The target is a Clostridia protein annotated as a restriction endonuclease type IV Mrr domain-containing protein.

Target sequence, possibly a single domain: MGEVTRILAALKTVRPSPTCEEYDLHHLVAQALEKAGIPFTHEAHLEKGARIDFLAGTIGIEVKKRAARATIMKQIGRYLDSASVSCLIVATRHGVDLPAKLHGKPVYTVCLSRNWGIAI

Starting nanobody, numbered sequentially along the chain: QVQLQESGGGLVQAGGSLRLSCAASGSTDSILATGWYRQAPGKLRELVAAILVGGDTNYADSVKGRFTISRDNAKNTVYLQMNSLKAEDTAVYYCNAYTYRGGKETDYWGQGTQVTVSS

Predicted starting complex, target first:
């Protein structure tokens, strides 16, 4: 069991409301990581002025309410070029289909609205 | 694939206790979190408690101090000990297993077990 699996499990506890804005999503993610005892830096600085939403050790976490796949791909490519980032978790409100690897590093996608209190 | 079997629900007086069990079978090594959700009539399903693969636990504020989630890895079973039960705890309780495999997250659900708290 690695640190990525701990983060993925913690993100399962995030319950965004229907009106949740991206700033609110950041807050919920931070709370989930804190409750799981996972140390992190919020809005961590990477090389060449890049800034990622969360960095836990070398695991980057990017949180998006909404974005086109092409826009996300370009942004995360920048993060994955950093030696400070060994893999990336992309947590989106509504889900997005990303490759499992980019620039030779693993990419994990999480749909946060799956946890929102929707009946089966 | 993961199959979940819940047990332990029933009728109990306010202030009483129940212990729910959720036995997992199948590809249980892929489970990253097991938890309990509950749903009362006319309400949205809510997370009650979760135990993460690393052993960390998470609780809804409404149950903290009263409910305890635990895991027996030898039996692939997760328990929810419910103490000091209140009428507002009345709901169908569902076990959930969260997996992440092959680039895809999947939730598996049990059939649900009714908990009814009478005054």
């Amino acid at each position: 069991m690695g640190e990525v699996t701990r983060i993925l499990a913690a993100l399962k506890t995030v319950r965004p409301s229907p009106t949740c804005e991206e700033y609110d999503l950041h807050h919920l993610v931070a709370q989930a990581l804190e409750k799981a005892g996972i140390p992190f830096t919020h809005e961590a600085h990477l090389e060449k002025g890049a800034r990622i939403d969360f960095l836990a050790g070398t695991i980057g976490i990017e949180v998006k309410k909404r974005a086109a796949r092409a826009t996300i791909m370009k942004q995360i490519g920048r993060y994955l070029d950093s030696a400070s980032v060994s893999c990336l978790i992309v947590a989106t409100r509504h889900g997005v289909d990303l490759p499992a690897k980019l620039h030779g590093k693993p990419v994990y996608t999480v749909c946060l609205s799956r946890n929102w209190g929707i009946a089966i | 694939q993961v199959q979940l079997q819940e047990s332990g629900g029933g009728l109990v007086q306010a202030g009483g206790s129940l212990r729910l069990s959720c036995a997992a079978s199948g590809s249980t090594d892929s489970i990253l979190a097991t938890g309990w959700y509950r749903q009362a009539p006319g309400k949205l399903r809510e997370l009650v408690a979760a135990i993460l693969v690393g052993g960390d636990t998470n609780y809804a504020d409404s149950v903290k101090g009263r409910f305890t989630i635990s895991r027996d890895n030898a039996k692939n079973t997760v328990y929810l000990q419910m103490n000091s039960l209140k009428a507002e705890d009345t709901a169908v309780y569902y076990c959930n297993a969260y997996t992440y495999r092959g680039g895809k997250e999947t939730d598996y659900w049990g059939q649900g077990t009714q908990v009814t708290v009478s005054s």

All structures and binding outcomes here are computational predictions, not measurements.

The first design, p.Leu32Asp + p.Leu52Glu, replaces a CDR1 leucine lying against the target's Thr5, Leu8 and Ala9 and a CDR2 leucine lying against its Ala9 and Ala10. If these swaps are introduced, the predicted verdict is severe impairment relative to the starting nanobody, which serves as the reference. No reliable complex emerges, probably because carboxylates are costly to bury against a largely nonpolar helix.

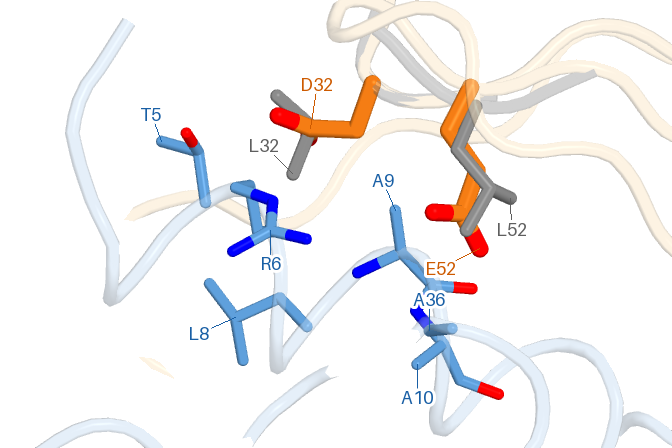
The p.Leu32Asp + p.Leu52Glu swaps, overlaid on the reference pose near target Thr5, Leu8, Ala9 and Ala10, with old side chains gray, new ones orange and target residues blue. The close-ups each come from a single predicted structure, whose polar contacts are dashed; the text follows the consensus of the predictions, so the two can differ.

In p.Asn96Thr + p.Tyr100Glu, both swaps fall in CDR3. Asn96 grazes the target's Lys12, while Tyr100 rests on its Leu8 and Tyr108 and hydrogen-bonds to its Thr109 backbone. Carrying both, the binder is predicted to bind far worse than the reference. It finds no dependable pose. Losing the aromatic ring is the likelier cause, though neither swap is tested alone.

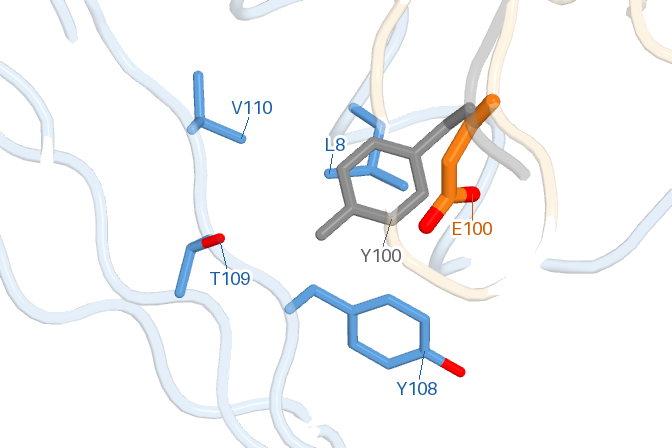
The p.Tyr100Glu swap, overlaid on the reference pose beside target Leu8, Tyr108 and Thr109.

The p.Glu105Ser design alters a CDR3 glutamate that packs against the target's Val110 and Arg114, forms a salt bridge with that arginine and hydrogen-bonds to the target's Cys111 backbone. With serine in place, the target is predicted to be engaged far worse. The binder's placement becomes uncertain, presumably because serine lacks both the reach and the charge for these interactions.

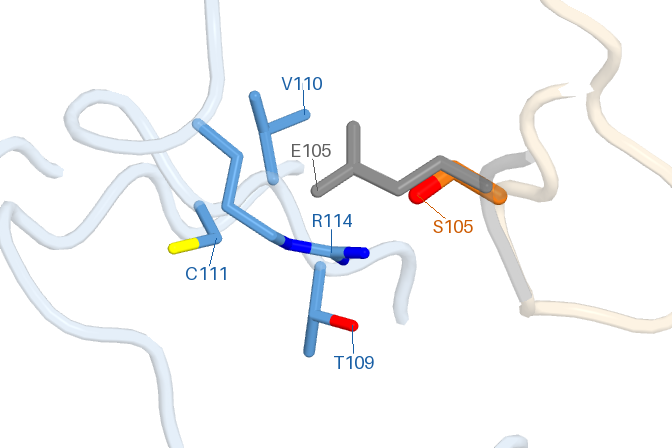
The p.Glu105Ser swap beside target Val110, Cys111 and Arg114.

The p.Asp56Ile swap removes a CDR2 aspartate that forms a salt bridge with the target's Arg6. One would expect this variant to bind more tightly than the reference. Ile56 only brushes the target's Lys35 and Ala36, which hardly explains the gain, although the aspartate may have cost more to desolvate than its salt bridge repaid. This design becomes the reference.

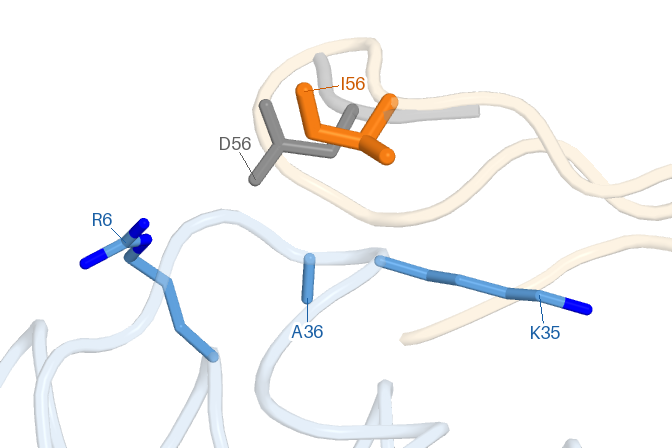
The p.Asp56Ile swap among target Arg6, Lys35 and Ala36.

In CDR3, p.Tyr98Glu + p.Thr106Tyr changes a tyrosine packed against the target's Lys12 and a threonine at the fringe of its Arg114. If both are introduced, the computed verdict is severe impairment. No credible pose remains. Glutamate may be a poor substitute for a ring lying along the lysine, or the added bulk at 106 may interfere.

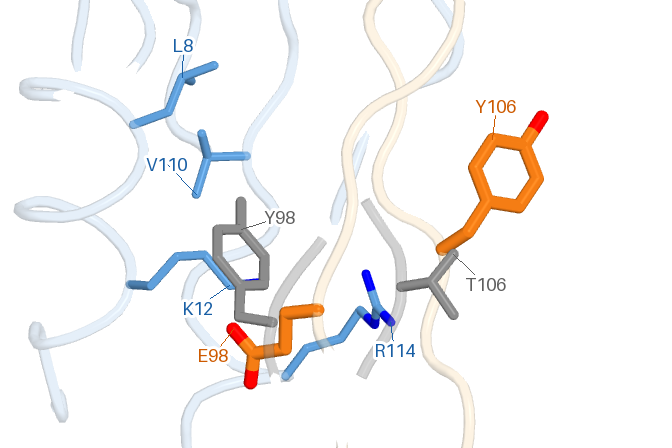
The p.Tyr98Glu + p.Thr106Tyr swaps near target Lys12 and Arg114.

The p.Tyr98Trp design enlarges that same ring against the target's Lys12. Carrying it, the binder is predicted to bind worse than the reference. Trp98 reaches the target's Leu8 as well as Lys12, but the pose shifts. Binder Gly103 and Lys104 gain polar links to target Thr109 and Asp97, respectively, while binder Leu32 leaves target Ala9, binder Asn58 leaves target Thr13, and binder Glu105 loses its salt bridge. The rearrangement seems to cost more than it yields.

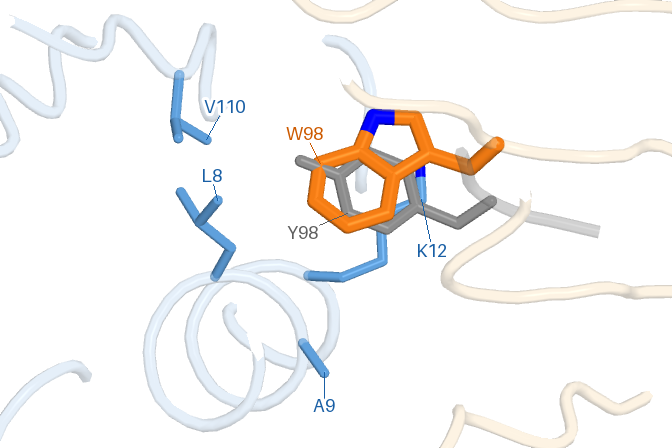
The p.Tyr98Trp swap beside target Leu8, Ala9 and Lys12.

The p.Asn58Gln + p.Tyr98Trp design again replaces the tyrosine on the target's Lys12, and lengthens a CDR2 asparagine resting on its Thr13. With both in place, modelled engagement is worse than for the reference. Gln58 retains that contact and hydrogen-bonds to the target's Arg15. Trp98 again reaches target Leu8, and in the shifted pose binder Leu32 again leaves target Ala9, a loss the additions apparently cannot offset.

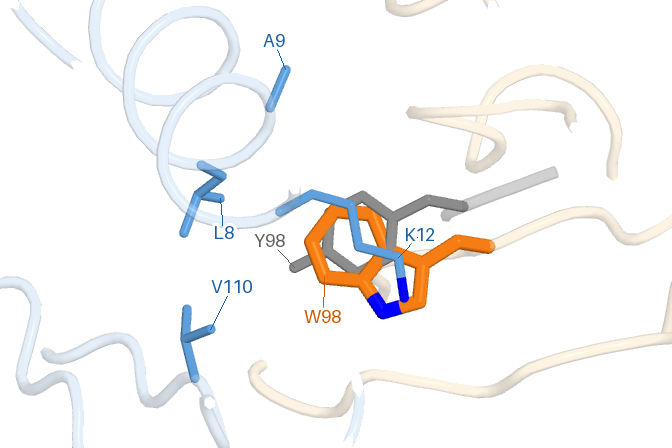
The p.Tyr98Trp swap of this pair, with target Leu8, Ala9 and Lys12.

With p.Tyr100Trp + p.Glu105Asp, the swaps concern the residues that hydrogen-bond to the target's strand backbone, at Thr109 and Cys111. One would expect this variant to bind far more weakly than the reference. No trustworthy complex forms. Both swaps are chemically conservative, but tryptophan lacks the hydroxyl and aspartate is shorter, so either could spoil the bonding geometry.

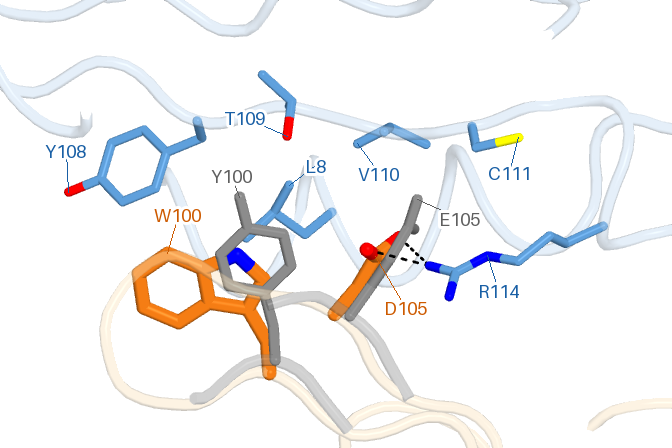
The p.Tyr100Trp + p.Glu105Asp swaps near target Tyr108, Thr109, Cys111 and Arg114.

The p.Tyr98His + p.Glu105Asp design shrinks the ring on the target's Lys12 and shortens the glutamate contacting its Val110, Cys111 and Arg114. If these swaps are made, the predicted verdict is severe impairment. The pose is again unresolved. Asp105 recurs from the preceding design, suggesting that charge without length is insufficient, though histidine may contribute.

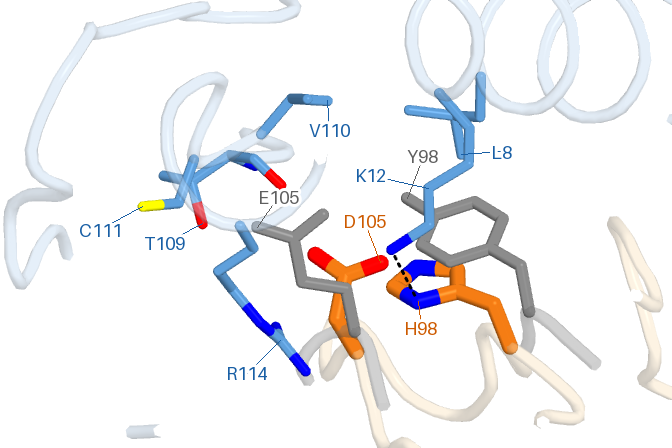
The p.Tyr98His + p.Glu105Asp swaps near target Lys12, Cys111 and Arg114.

In p.Leu52Phe + p.Glu105Ala, the leucine on the target's Ala9 grows and the glutamate bonded to its Cys111 and Arg114 is truncated. Carrying both, the binder is predicted to bind far worse than the reference. It has no settled placement. Given the serine result, alanine could account for this, so little is learned about phenylalanine.

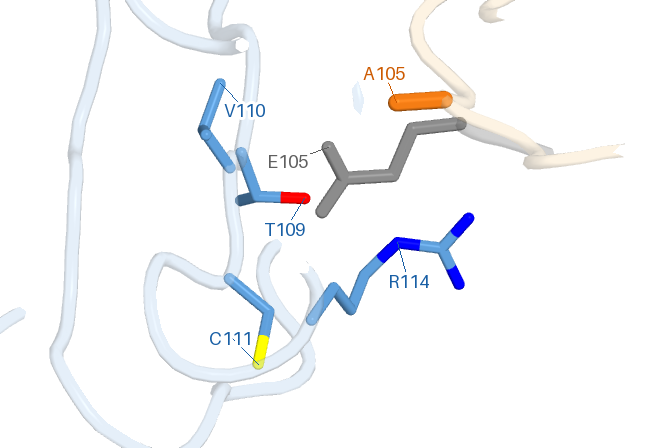
The p.Glu105Ala swap, overlaid on the reference pose beside target Val110, Cys111 and Arg114.

The p.Asn58Arg + p.Asp107Glu design changes the asparagine on the target's Thr13 and a CDR3 aspartate that forms salt bridges with its Lys12 and Arg114. With these in place, the target is predicted to be engaged far worse. Arg58 hydrogen-bonds to target Thr13 but also presses against target Lys35, a like charge, while Glu107 keeps only the lysine bridge. Repulsion and the lost pairing may both contribute.

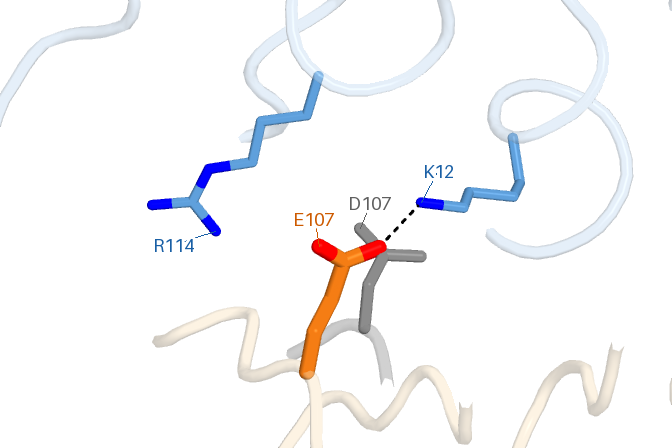
The p.Asp107Glu swap with target Lys12 and Arg114.

In p.Thr106Ser + p.Asp107Glu, the aspartate bridging target Lys12 and Arg114 is replaced along with the threonine grazing that arginine. One would expect this variant to bind more weakly than the reference. Ser106 remains peripheral, Glu107 again pairs only with the lysine, and binder Asn58 loses target Thr13. In this pose, the shorter acid seems better placed to serve both basic residues.

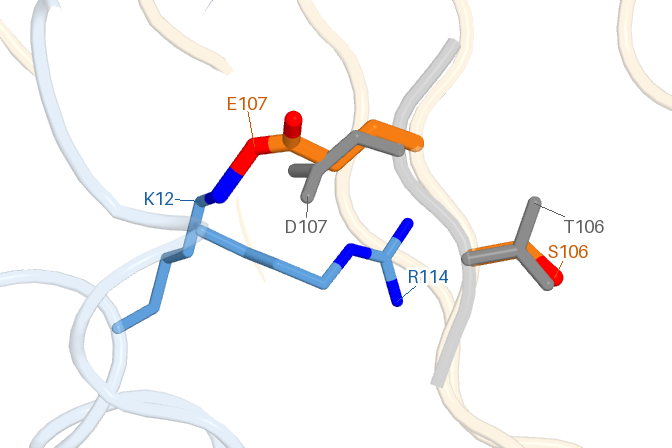
The p.Thr106Ser + p.Asp107Glu swaps near target Lys12 and Arg114.

The p.Asn58Gln + p.Glu105Gln design lengthens the residue on the target's Thr13 and neutralizes the one bonded to its Cys111 and Arg114. If both are introduced, the computed verdict is impairment. Gln58 stays on the threonine, and Gln105 preserves the target Val110 packing and Cys111 hydrogen bond but loses the arginine. A pose survives, unlike with shorter residues at 105, suggesting that length secures the placement and charge adds to it.

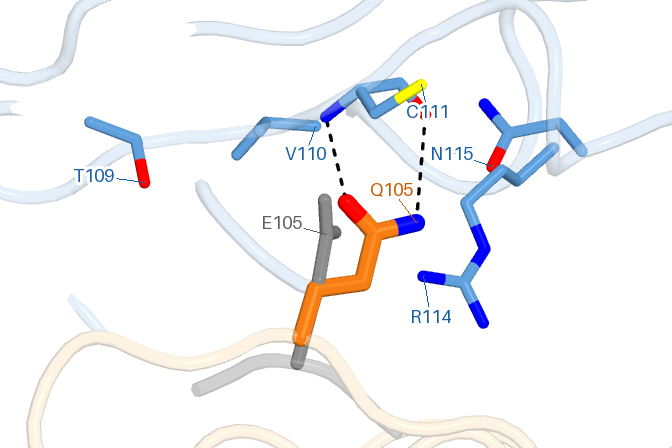
The p.Glu105Gln swap beside target Val110, Cys111 and Arg114.

The p.Thr106Leu + p.Asp107Gln design replaces the threonine near the target's Arg114 and the aspartate paired with its Lys12 and Arg114. Carrying these swaps, the binder is predicted to bind far worse than the reference. Leu106 makes no lasting contact and Gln107 only faint ones. The pose shifts, bringing binder Tyr37, Leu47 and Ala50 onto target Trp116 while loosening contacts with target Thr5, Thr13 and Arg114. Losing the charge plausibly unseats it.

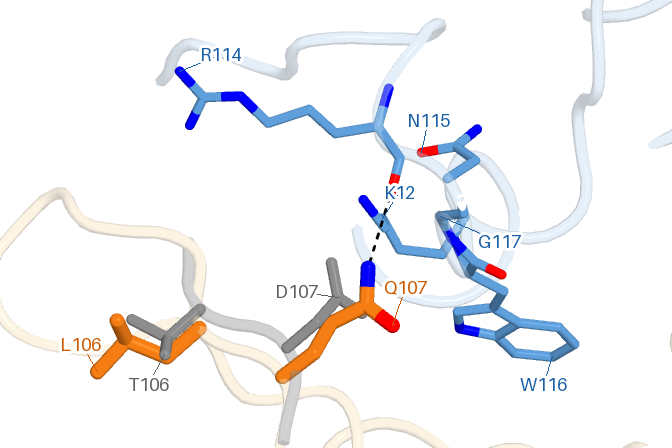
The p.Thr106Leu + p.Asp107Gln swaps near target Lys12, Arg114 and Trp116.

In p.Ala33Ile + p.Tyr98Trp, a CDR1 alanine with no consistent target contact changes together with the tyrosine on the target's Lys12. With both in place, modelled engagement is better than for the reference. Ile33 packs against target Ala9 and Lys12, and Trp98 against target Leu8 and Lys12. In the shifted pose, binder Glu105 takes over the Lys12 salt bridge from binder Asp107, and binder Asn58 trades target Thr13 for a hydrogen bond to target Lys35. Since tryptophan alone is unfavorable, isoleucine appears to tip the balance, perhaps by covering the target alanine that binder Leu32 vacates. The pair is carried into the new reference.

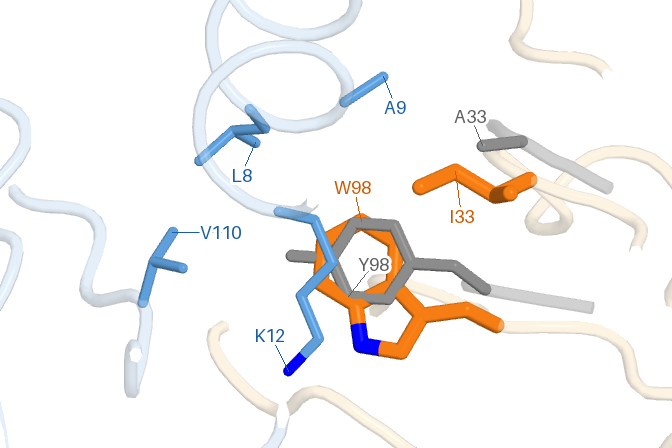
The p.Ala33Ile + p.Tyr98Trp swaps against target Leu8, Ala9 and Lys12.

The p.Ile33Tyr swap replaces the new isoleucine on the target's Ala9 and Lys12. One would expect this variant to bind about as tightly as the reference. Tyr33 packs against target Lys12 and Thr13 and hydrogen-bonds to target Arg15. The Lys12 salt bridge returns to binder Asp107, and binder Asn58 loses its hydrogen bond. Gains and losses appear to cancel, and isoleucine is retained.

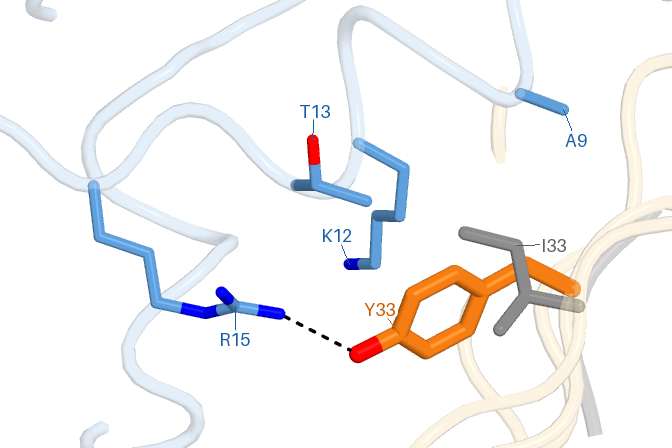
The p.Ile33Tyr swap among target Ala9, Lys12, Thr13 and Arg15.

The p.Ile56Val + p.Asp107Glu design trims the isoleucine now packed against the target's Lys35 and Ala36 and extends an aspartate that now merely skims its Arg114. If both are introduced, the predicted verdict is improvement. Val56 keeps the same partners and Glu107 only brushes target Trp116, so the contacts neither explain the gain nor assign it. Glutamate may be tolerated now because position 107 has no salt bridges to lose. This design becomes the reference.

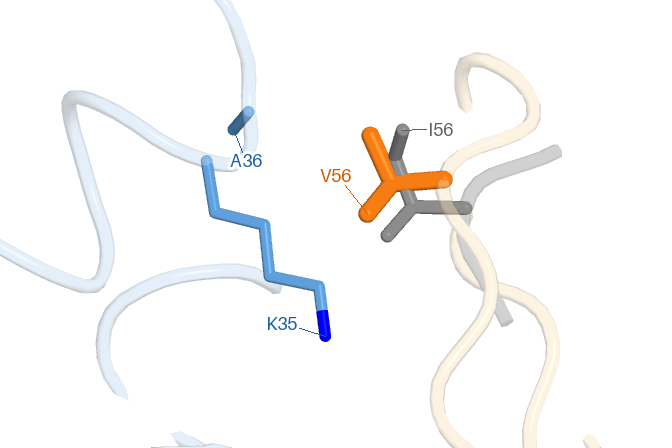
The p.Ile56Val swap beside target Lys35 and Ala36.

In p.Gly35Arg + p.Val53Phe, a CDR1 glycine without a stable target contact changes along with a CDR2 valine seated on the target's Thr5 and Arg6. Carrying both, the binder is predicted to bind far worse than the reference. Arg35 scarcely meets target Lys12, Phe53 scarcely meets target Thr5, and the pose shifts, drawing binder Leu32 off target Leu8. Either large side chain could be crowding the helix.

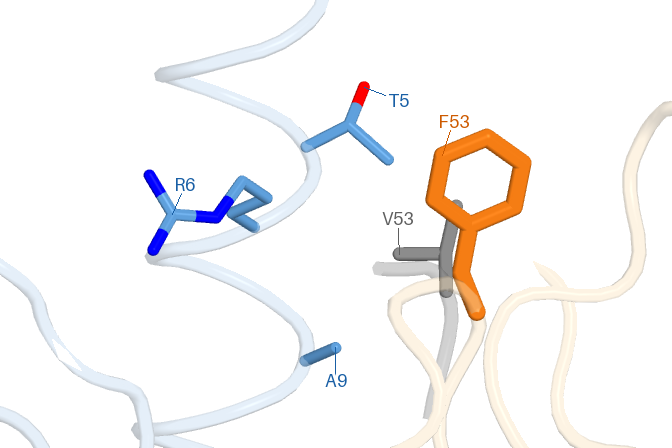
The p.Val53Phe swap near target Thr5, Arg6 and Ala9.

The p.Ile33Tyr + p.Val53Ile design replaces the isoleucine on the target's Ala9 and Lys12 and the valine on its Thr5 and Arg6. With both in place, the target is predicted to be engaged far worse. Tyr33 repeats its earlier contacts and binder Glu107 pairs with target Lys12, but Ile53 exchanges the valine's partners for target Met1. Because Tyr33 was roughly neutral before, suspicion falls on Ile53, although the background has since changed.

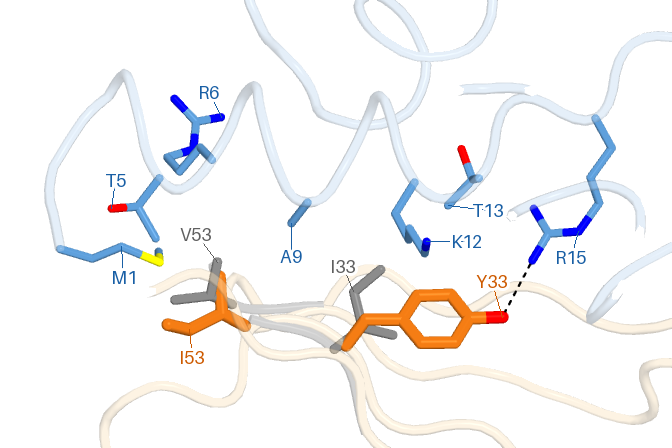
The p.Ile33Tyr + p.Val53Ile swaps near target Met1, Thr5, Arg6, Lys12 and Arg15.

The best design overall is therefore p.Ala33Ile + p.Asp56Val + p.Tyr98Trp + p.Asp107Glu relative to the start. It has a confidently modelled interface and is predicted to bind far better than the starting nanobody.

Its sequence is: QVQLQESGGGLVQAGGSLRLSCAASGSTDSILITGWYRQAPGKLRELVAAILVGGVTNYADSVKGRFTISRDNAKNTVYLQMNSLKAEDTAVYYCNAWTYRGGKETEYWGQGTQVTVSS

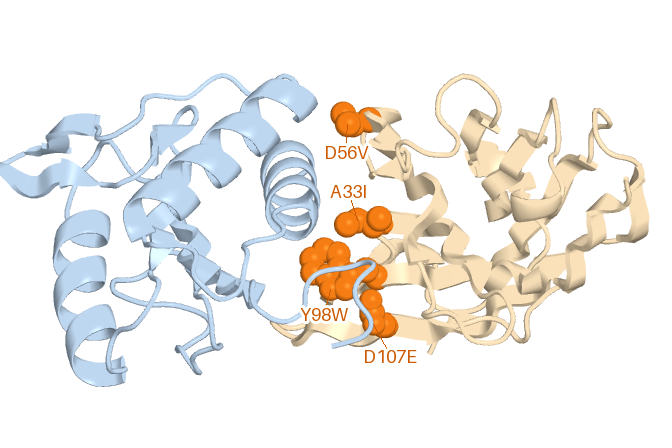
The whole final complex, with the target pale blue, the binder pale orange and side chains that differ from the start as orange spheres.

Against this target, the predictions favor nonpolar cover of the helix from Thr5 to Thr13, supplied by binder Leu32, Ile33, Leu52, Val53 and Trp98, with the tryptophan favored only alongside a larger residue at 33. The target's strand calls for binder Tyr100 and Glu105, which pack against it and hydrogen-bond to the backbone of its Thr109 and Cys111. Position 105 appears to need both length and negative charge, pairing with target Lys12 or Arg114 according to the pose. Beside the target's Lys35 and Ala36, a branched aliphatic residue suits binder position 56 and asparagine suits 58, while the preferred acid at 107 seems to depend on the pose.

The predictions argue most clearly against shortening Glu105. More tentatively, because the swaps come in pairs, they disfavor acids in the nonpolar patch, replacement of Tyr100, arginine at 35 or 58, and anything larger than valine at 53.